Engineer: A phenylalanine, set between a proline and a threonine in a loop rich in aromatics, stands out on our target, a DUF1858 domain-containing protein from a Chloroflexota bacterium.

The target sequence is MARRMRITRKTRIEDILDRYPHAVAVLDEFGVYFDPFTYVNLKATVEEAAGYNAVKDHKAFLHALQKAVDNPPPKE

The starting antibody Fv is VH: EVQLQQSGAELVRPGALVKLSCKASGFTSTIGATHWVKQRPEQGLEWIGRISPSHGKTIYDPKFQGKASITADTSSNTAYLQLSSLTSEDTAVYYCARMLFRSLKHQLYYWGQGTSVTVSS VL: DIQMTQSPASLSVSVGETVTITCRASENAHDFVAWYQQKQGKSPQLLVYAADELFDGVPSRFSGSGSGTQYSLKINSLQSEDFGNYYCQHYSKNGSVTFGGGTKLEIK

Here is the predicted structure of the unmutated complex.
């Protein structure tokens, strides 16, 4: 069974984006920047990326990531 | 073709103001920060700052506080760098840089071609 | 802000030699270090990110290493196309960026 990924504090950002590239919008929403100079955030866990970027509400960030994983964008 | 297209060279007088542009063409998303970098003749790279499209939030190097103003127009996928009260120290090439995320196996980064600004009395 | 002290400032070497360029961070950089190449008249190009991760498409003769306050870029078996300027770059967790002063790599 192809199950949706369970997002935890220990899940790596790169593992999320590998399967669910649309989740990059959640990173941008929470100020976890994805740009040419901040490459290292891809190697971080959810908890590390939230800490590195001073995300105020880690629970909200984690839940938004899970929501994005659970609700992929429609196909054309 | 995916690219960052910067505005043309500027020759200006001291005390003037210029606004440089960086248009993202071929990008499928407006997500991702746009950074501006200064390079004076025969000098290294200096980070000016960046703008996040989702928040409009800017972060500047302290050296450029009051000198630089970074803005963006998400409808045209264009970022801007405004430089005020120009002096000879502002003579430089200015680059914009931005990443296009497609997947972890196909991460693409882009730098604009640079815009030359010459401040001459 | 963290400062990145890059050395040497210039280096004159022959094709086929091995080159090492270093950057010292004024405090722990937590491996948030990248390396860029800039050829004459061109924009910078990413070589290495996260201290030791080779960017896709970059030749394997390039490698990065280091941790804490000390980071290095190594070029094995230097090729003629490798001459130019090299910069280390640190990303702070607050989103700010710092470049090293650069290293000019010239043909001997």
């Amino acid at each position: 069974m192809a199950r949706r990924m369970r997002i935890t504090r220990k899940t790596r950002i790169e593992d999320i984006l590998d399967r669910y590239p649309h989740a990059v919008a959640v990173l941008d929403e929470f100020g976890v920047y994805f740009d040419p100079f901040t490459y290292v955030n891809l190697k971080a866990t959810v908890e590390e990326a939230a800490g590195y970027n001073a995300v105020k509400d880690h629970k909200a960030f984690l839940h938004a990531l899970q929501k994005a994983v659970d609700n992929p964008p429609p196909k054309e | 073709e995916v690219q960052l297209q910067q505005s043309g060279a500027e020759l200006v007088r001291p005390g003037a103001l210029v606004k440089l542009s960086c248009k993202a063409s071929g990008f499928t998303s407006t997500i991702g920060a746009t950074h501006w970098v200064k390079q004076r003749p025969e000098q290294g790279l200096e980070w000016i700052g960046r703008i996040s499209p989702s928040h409009g939030k800017t972060i500047y190097d302290p050296k450029f506080q009051g000198k630089a103003s970074i803005t963006a127009d998400t409808s045209s996928n264009t970022a801007y760098l405004q430089l005020s009260s120009l002096t000879s120290e502002d003579t430089a090439v200015y680059y914009c840089a931005r990443m296009l995320f497609r997947s972890l196996k196909h991460q693409l980064y882009y730098w604009g071609q640079g815009t030359s600004v010459t401040v001459s009395s | 802000d963290i400062q990145m002290t890059q050395s040497p400032a210039s280096l004159s070497v022959s094709v086929g030699e091995t080159v090492t360029i270093t950057c010292r961070a004024s405090e722990n950089a937590h491996d948030f270090v990248a390396w860029y190449q800039q050829k004459q008249g061109k924009s910078p190009q990413l070589l290495v990110y996260a201290a030791d991760e080779l960017f896709d498409g970059v030749p394997s003769r390039f490698s990065g290493s280091g941790s804490g306050t000390q980071y290095s870029l190594k070029i094995n078996s230097l090729q003629s196309e490798d001459f130019g300027n090299y910069y280390c770059q640190h990303y702070s967790k607050n989103g700010s960026v710092t470049f090293g002063g650069g290293t000019k790599l010239e043909i001997k």

I number each chain sequentially, marking heavy-chain residues H: and light-chain residues L:, with no prefix for the target. What evidence do we have?

Analyst: Every structure and outcome here is a prediction, with no affinity measurement behind it. The starting design has no reliable pose on the target.

Engineer: Round 1 takes H:methionine 99 to glutamate, L:alanine 50 to proline, L:lysine 93 to glycine and L:valine 97 to proline. What happens?

Analyst: It scores below the start. These edits fall in CDR-H3, CDR-L2 and CDR-L3, but neither design docks convincingly, so contacts cannot explain the drop.

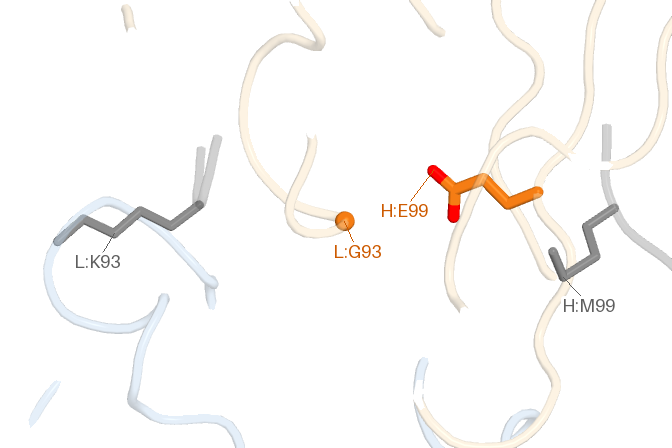
H:methionine 99 to glutamate and L:lysine 93 to glycine, with the old binder overlaid on the new pose, old side chains gray, new ones orange, and no target residue (blue in the close-ups) near enough to draw. Throughout, dashed lines are the polar contacts of just the one model drawn; the text follows the consensus of the predictions, so the two can differ.

Engineer: What about H:serine 54 to tyrosine with H:phenylalanine 101 to tyrosine?

Analyst: That pair is predicted to bind worse than the start. With tyrosines in CDR-H2 and CDR-H3, the pose remains uncertain.

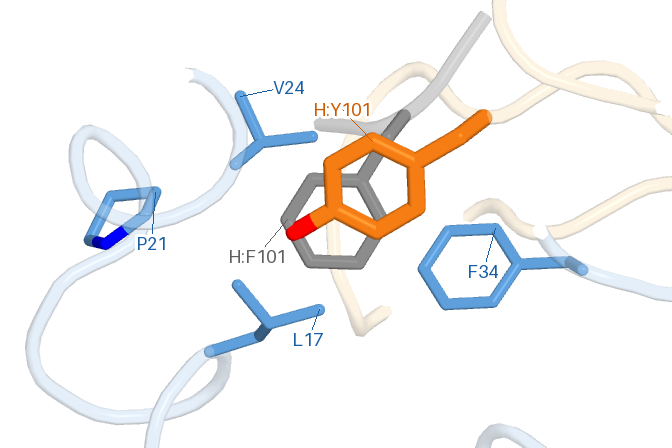
H:phenylalanine 101 to tyrosine, with target Leu17, Pro21, Val24 and Phe34.

Engineer: Round 3 combines H:serine 54 to glutamine, H:phenylalanine 101 to methionine, L:tyrosine 49 to valine and L:lysine 93 to arginine.

Analyst: The set is predicted to be harmful. It removes aromatic rings from CDR-H3 and the light framework, but there is no trustworthy interface to interpret.

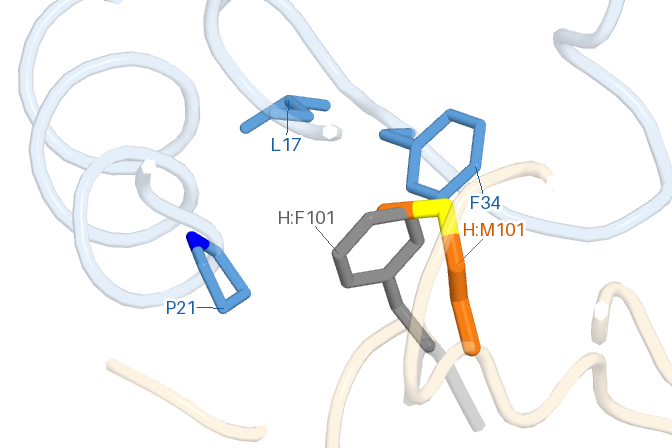
H:phenylalanine 101 to methionine, with target Leu17, Pro21 and Phe34.

Engineer: And H:phenylalanine 101 to arginine with H:glutamine 107 to methionine?

Analyst: This CDR-H3 pair scores below the start, again without a settled pose. The start remains the best design so far.

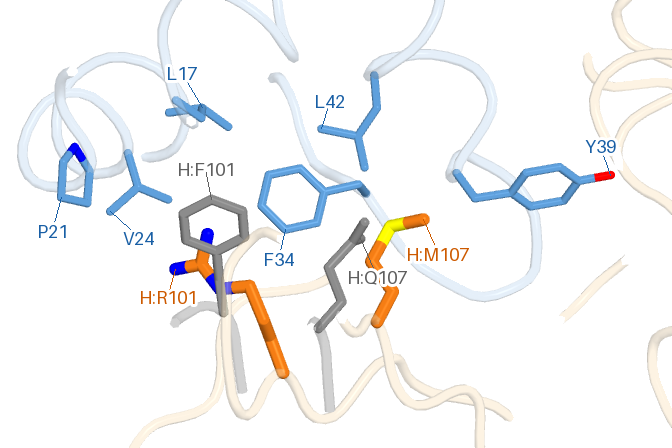
H:phenylalanine 101 to arginine and H:glutamine 107 to methionine, with target Leu17, Val24, Phe34 and Leu42.

Engineer: Round 5 has H:isoleucine 31 to tyrosine, H:leucine 104 to threonine and L:glycine 95 to histidine.

Analyst: It is predicted to bind far better, and a pose emerges. H:Tyr31 in CDR-H1 lies against Val24, Leu27, Asp28, Tyr33 and Phe34, hydrogen bonding to the backbone of Val32 and Phe34. Tyrosine suits such a spot, offering a ring for nonpolar side chains and a hydroxyl for exposed backbone. H:Thr104 in CDR-H3 meets the helix bearing Glu14, Leu17 and Asp18, and hydrogen bonds to Asp18. L:His95 in CDR-L3 bonds to the Asn53 backbone. The credit is shared, and all three edits carry forward.

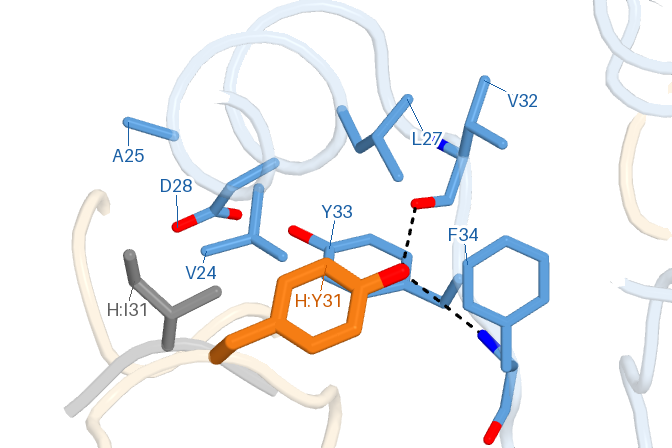
H:isoleucine 31 to tyrosine, with target Val24, Leu27, Asp28, Val32, Tyr33 and Phe34.

Engineer: How do L:phenylalanine 32 to asparagine and L:tyrosine 91 to alanine fare?

Analyst: They are predicted to stabilize the complex, and both stay. In CDR-L1, L:Phe32 touched Tyr52, whereas L:Asn32 meets Tyr39 and hydrogen bonds to the Thr38 backbone. In CDR-L3, L:Ala91 loses the tyrosine's bond to Asn53, keeps Thr38 and gains Phe37. L:His30 and L:Lys93 also reach Tyr39. Smaller side chains may let the target loop settle closer.

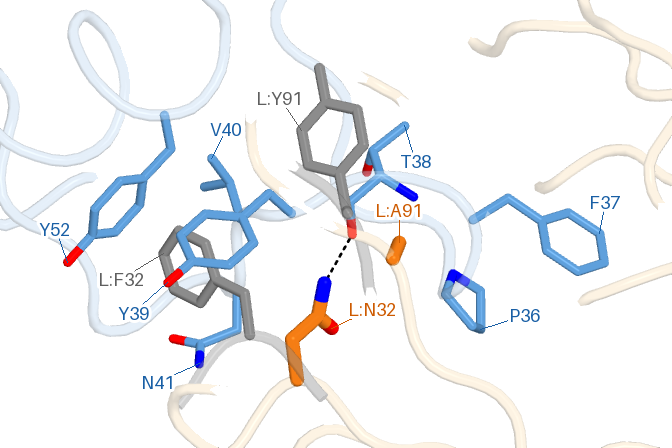
L:tyrosine 91 to alanine and L:phenylalanine 32 to asparagine, with target Phe37, Thr38, Tyr39 and Tyr52.

Engineer: Round 7 brings H:threonine 104 to aspartate, L:asparagine 32 to phenylalanine, L:glutamate 53 to tyrosine and L:glutamine 89 to asparagine.

Analyst: It scores far below the best design so far. H:Asp104 loses the helix, plausibly repelled by Glu14 and Asp18. L:Phe32 trades Thr38 and Tyr39 for Val40, and L:Tyr53 touches Lys43 without the former salt bridge. L:Gln89 bonded to the Pro36 backbone and leaned on Phe37, while the shorter asparagine only grazes Phe37.

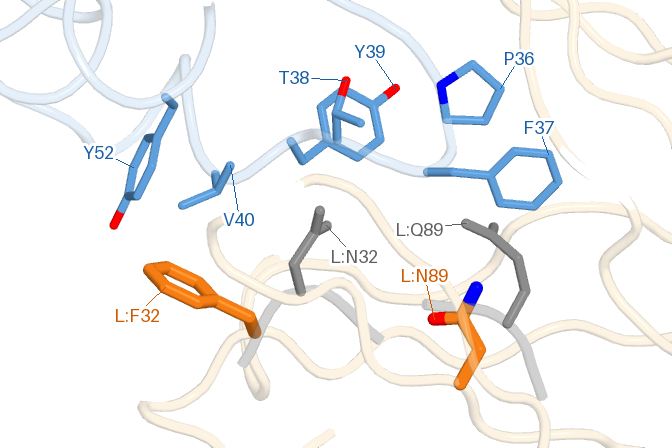
L:asparagine 32 to phenylalanine and L:glutamine 89 to asparagine, with target Pro36, Phe37, Thr38, Tyr39 and Val40.

Engineer: What follows from H:histidine 35 to tryptophan, H:histidine 55 to arginine, L:alanine 91 to leucine and L:valine 97 to alanine?

Analyst: They are predicted to destabilize the complex greatly. The pose moves, and H:Trp35 lacks the histidine's hydrogen bond to Asp35. L:Leu91 and L:Ala97 both lose Phe37, H:Arg55 loses a bond to the Glu29 backbone, and H:Tyr31 slips from several partners. The space around Phe37 seems sensitive to side-chain size.

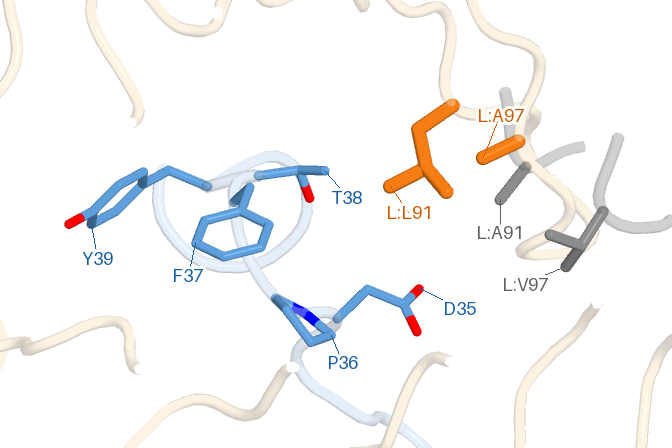
L:alanine 91 to leucine and L:valine 97 to alanine, with target Asp35, Pro36, Phe37 and Thr38.

Engineer: Round 9 takes H:histidine 55 to arginine, H:glutamine 107 to tyrosine, L:histidine 30 to tyrosine and L:glutamate 53 to glutamine.

Analyst: The set is predicted to be harmless but no better, so it is not kept. The Glu29 bond and Lys43 salt bridge disappear. H:Tyr107 gains Phe34 where glutamine only brushed Leu42, and L:Tyr30 keeps Tyr39. Gains may offset losses, or these contacts may matter little. H:Arg55 alone probably doesn't explain round 8.

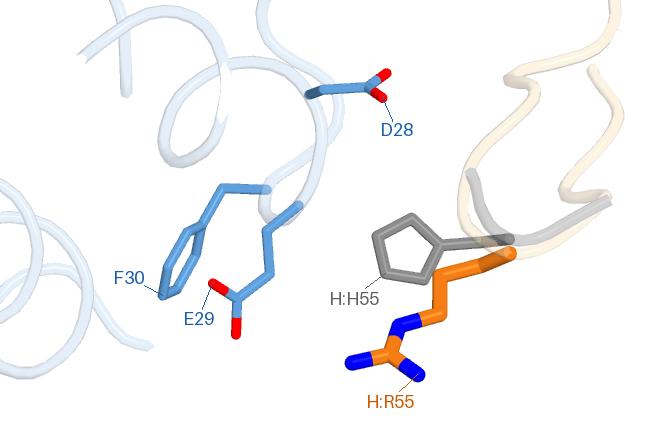
H:histidine 55 to arginine, with target Asp28, Glu29 and Phe30.

Engineer: And H:alanine 33 to proline, H:lysine 57 to arginine, H:arginine 102 to isoleucine and H:histidine 106 to serine?

Analyst: This scores above the best design so far and replaces it. H:Pro33 keeps alanine's contact with Tyr33 and may stiffen CDR-H1. In CDR-H2, H:Arg57 bonds to the Glu29 backbone, which lysine did not, and H:His55 gains a hydrogen bond to Tyr33, though L:Lys93 leaves Tyr39. H:102 and H:106 have no lasting target contact before or after, so their part is unclear.

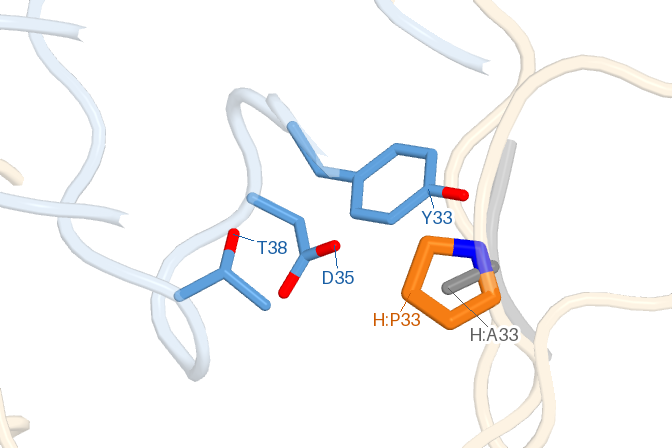
H:alanine 33 to proline, with target Tyr33, Asp35 and Thr38.

Engineer: Round 11 has H:proline 33 to tyrosine, H:arginine 50 to glycine and H:tyrosine 109 to threonine.

Analyst: It is predicted to bind worse. H:Tyr33 keeps target Tyr33 and adds Thr38, but H:Gly50 lets go of Tyr33 and H:Thr109 of Pro36. H:His55 loses its Tyr33 bond. New hydrogen bonds from H:Tyr31 and H:Arg57 apparently don't make up for the losses.

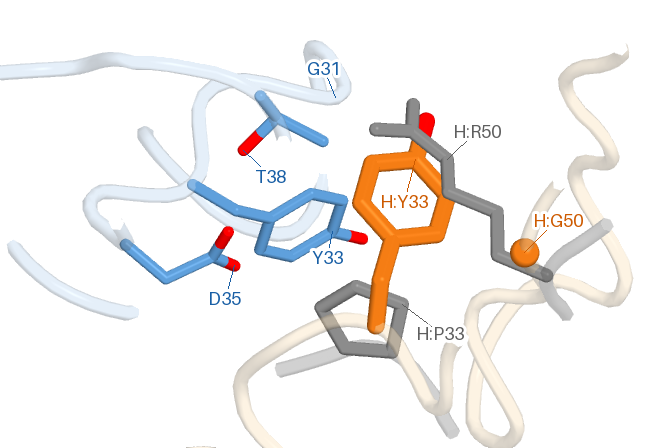
H:proline 33 to tyrosine and H:arginine 50 to glycine, with target Gly31, Tyr33, Asp35 and Thr38.

Engineer: What of H:proline 33 to tyrosine, H:arginine 50 to aspartate, H:serine 52 to arginine and L:tyrosine 49 to isoleucine?

Analyst: Together they are predicted to be very harmful. H:Arg52 gains a salt bridge with Asp28 but gives up serine's hydrogen bond to Tyr33. H:Tyr33 still touches that target ring, yet H:Asp50 does not, and H:His55 loses its bonds to Tyr33 and the Asp28 backbone. L:Ile49 moves from Val40 to Pro36. A salt bridge seems a poor trade for this network.

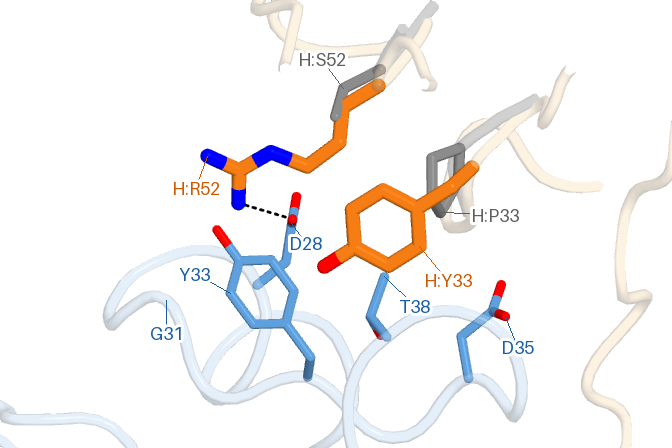
H:proline 33 to tyrosine and H:serine 52 to arginine, with the old binder overlaid on the new pose, beside target Asp28, Tyr33 and Thr38.

Engineer: Round 13 combines H:alanine 97 to tryptophan, H:methionine 99 to valine and L:glutamine 89 to leucine.

Analyst: It scores far below the best design so far. H:Trp97 presses on Phe37, which alanine only skimmed, but the pose shifts and framework H:Val37 loses that ring. H:Val99 keeps Phe34 and swaps Asp35 for Pro36. L:Leu89 retains Phe37, but its side chain cannot bond to the Pro36 backbone. The pocket may be overfilled.

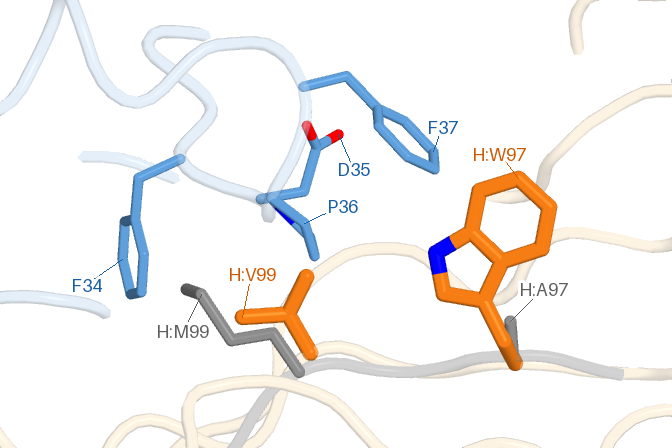
H:methionine 99 to valine and H:alanine 97 to tryptophan, with the old binder overlaid on the new pose, beside target Phe34, Asp35, Pro36 and Phe37.

Engineer: How about H:tyrosine 31 to arginine, H:phenylalanine 101 to tryptophan and H:threonine 104 to serine?

Analyst: Predicted binding is far worse. H:Arg31 touches Ala25 and pairs with Asp28, but abandons tyrosine's aromatic neighbors and Val32 bond. H:Phe101 covered Leu17, Val24 and Leu42, while tryptophan keeps only Leu42 of these and turns toward Phe34, Asp35 and Pro36. H:Ser104 hardly reaches the helix and loses the Asp18 bond, suggesting that threonine's methyl helps seat it.

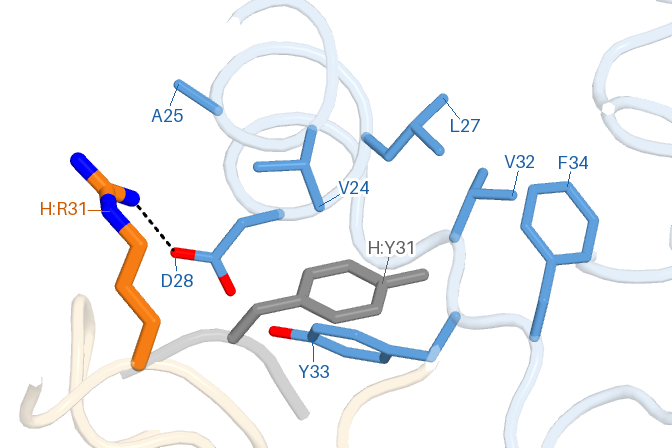
H:tyrosine 31 to arginine, with target Val24, Ala25, Asp28, Val32, Tyr33 and Phe34.

Engineer: Round 15 brings H:histidine 35 to tyrosine, H:arginine 57 to lysine, H:threonine 104 to arginine and L:alanine 50 to valine.

Analyst: The set is predicted to destabilize the complex. H:Arg104 forms salt bridges with Glu14 and Asp18 but leaves Leu42. H:Tyr35 preserves histidine's contacts, and L:Val50 moves from the edge of Val40 to Asn41. The cost may lie in H:Lys57 losing Glu29, H:Trp47 losing Phe37 and H:His55 losing its Tyr33 bond.

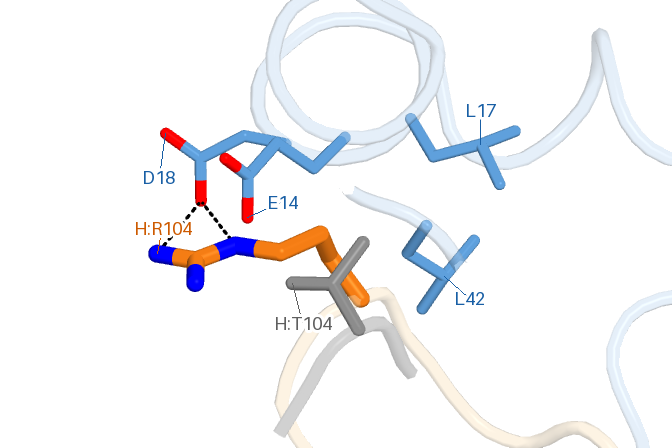
H:threonine 104 to arginine, with target Glu14, Leu17, Asp18 and Leu42.

Engineer: And H:arginine 50 to glycine with L:tyrosine 49 to histidine?

Analyst: The pair is predicted to be harmful. The old side chains rested on Tyr33 and Val40 respectively, and neither replacement holds the target, although H:His55 gains contact with Glu29. Either loss could be responsible.

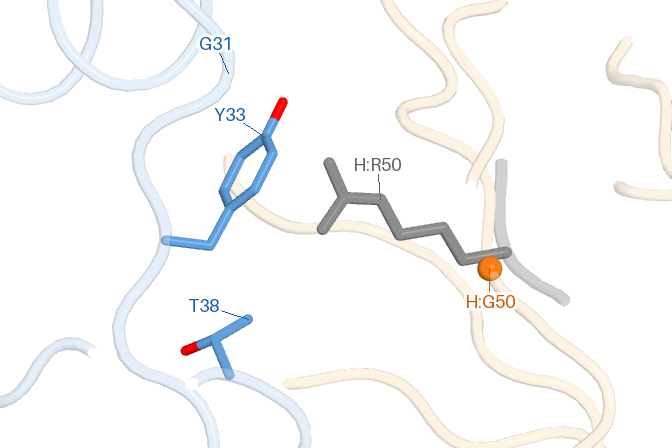
H:arginine 50 to glycine, with target Gly31, Tyr33 and Thr38.

Engineer: Round 17 pairs H:tyrosine 31 to phenylalanine with H:phenylalanine 101 to methionine.

Analyst: It is predicted to bind far worse. Without the hydroxyl, H:Phe31 loses the Val32 bond along with Leu27, Tyr33 and Phe34, sitting against Val24, Ala25 and Asp28. H:Met101 leaves the Leu17, Val24 and Leu42 patch for Phe34, which H:Met99 loses. The hydroxyl may anchor the ring, though this pair cannot isolate its effect.

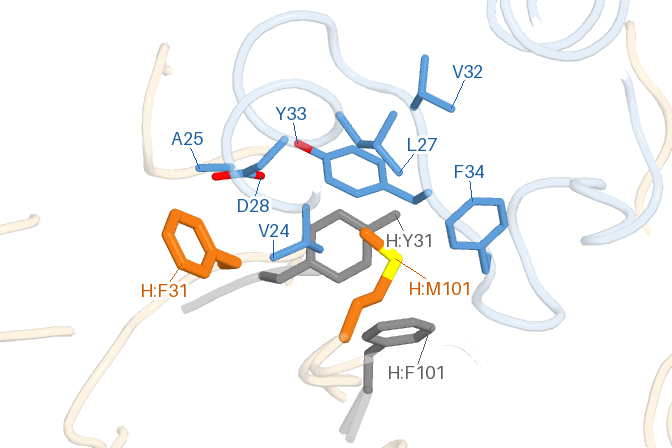
H:tyrosine 31 to phenylalanine and H:phenylalanine 101 to methionine, with target Val24, Leu27, Val32, Tyr33 and Phe34.

Engineer: What about H:threonine 30 to isoleucine and H:arginine 50 to isoleucine?

Analyst: This scores far below the best design so far. Threonine grazed Asp28 and arginine lay against Tyr33, but neither isoleucine keeps a contact. L:His95 gains Thr38 and an Asn53 bond, while H:Tyr31 loses Leu27, H:Trp47 loses Phe37 and H:His55 loses its Asp28 bond. Every replacement of H:Arg50 drops its Tyr33 contact, so arginine's long, flat-tipped side chain probably matters, though it never changes alone.

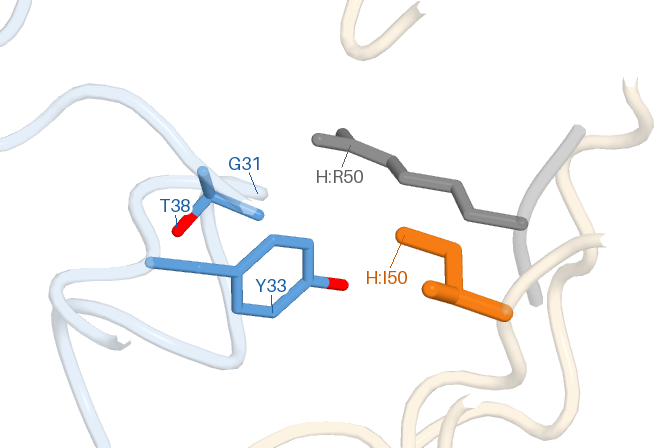
H:arginine 50 to isoleucine, with target Gly31, Tyr33 and Thr38.

Engineer: Which design is best overall?

Analyst: The one from round 10, which also carries the edits of rounds 5 and 6. It is predicted to bind far better than the start, with moderate confidence in the interface.

Its sequence is VH: EVQLQQSGAELVRPGALVKLSCKASGFTSTYGPTHWVKQRPEQGLEWIGRISPSHGRTIYDPKFQGKASITADTSSNTAYLQLSSLTSEDTAVYYCARMLFISTKSQLYYWGQGTSVTVSS VL: DIQMTQSPASLSVSVGETVTITCRASENAHDNVAWYQQKQGKSPQLLVYAADELFDGVPSRFSGSGSGTQYSLKINSLQSEDFGNYYCQHASKNHSVTFGGGTKLEIK

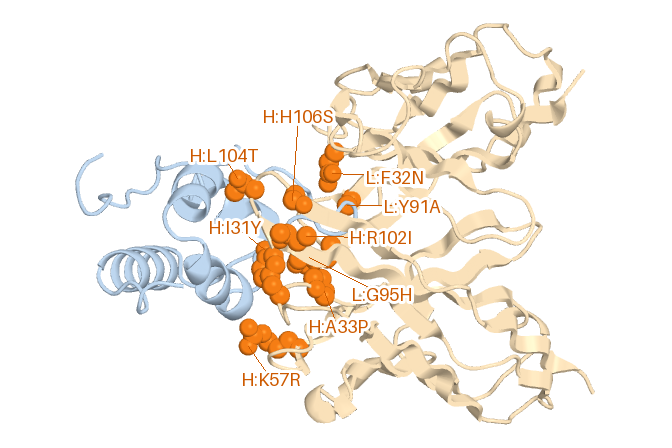
The whole final complex, with the target pale blue, the binder pale orange and side chains that differ from the start as orange spheres.

Engineer: So what does this target want from a binder?

Analyst: The predictions favor a pocket for Phe37 between the two chains, lined by framework H:Val37, H:Trp47, H:Trp111, L:Tyr36 and L:Phe99, with compact L:Ala91 and L:Val97. Polar H:His35 and L:Gln89 complete it, bonding to Asp35 and the Pro36 backbone.

They also favor a hydroxyl-bearing ring at H:31, phenylalanine at H:101 over the nonpolar patch, and threonine at H:104 beside Asp18. Target Tyr33 is best served by H:Pro33 and H:Arg50 for packing, with H:Ser52 and H:His55 for hydrogen bonds, while H:Arg57 reaches the Glu29 backbone.

They argue against extra bulk around Phe37, negative charge facing Glu14 and Asp18, and trading fitted contacts for salt bridges. Since the edits all come in groups, each single-position preference remains an inference.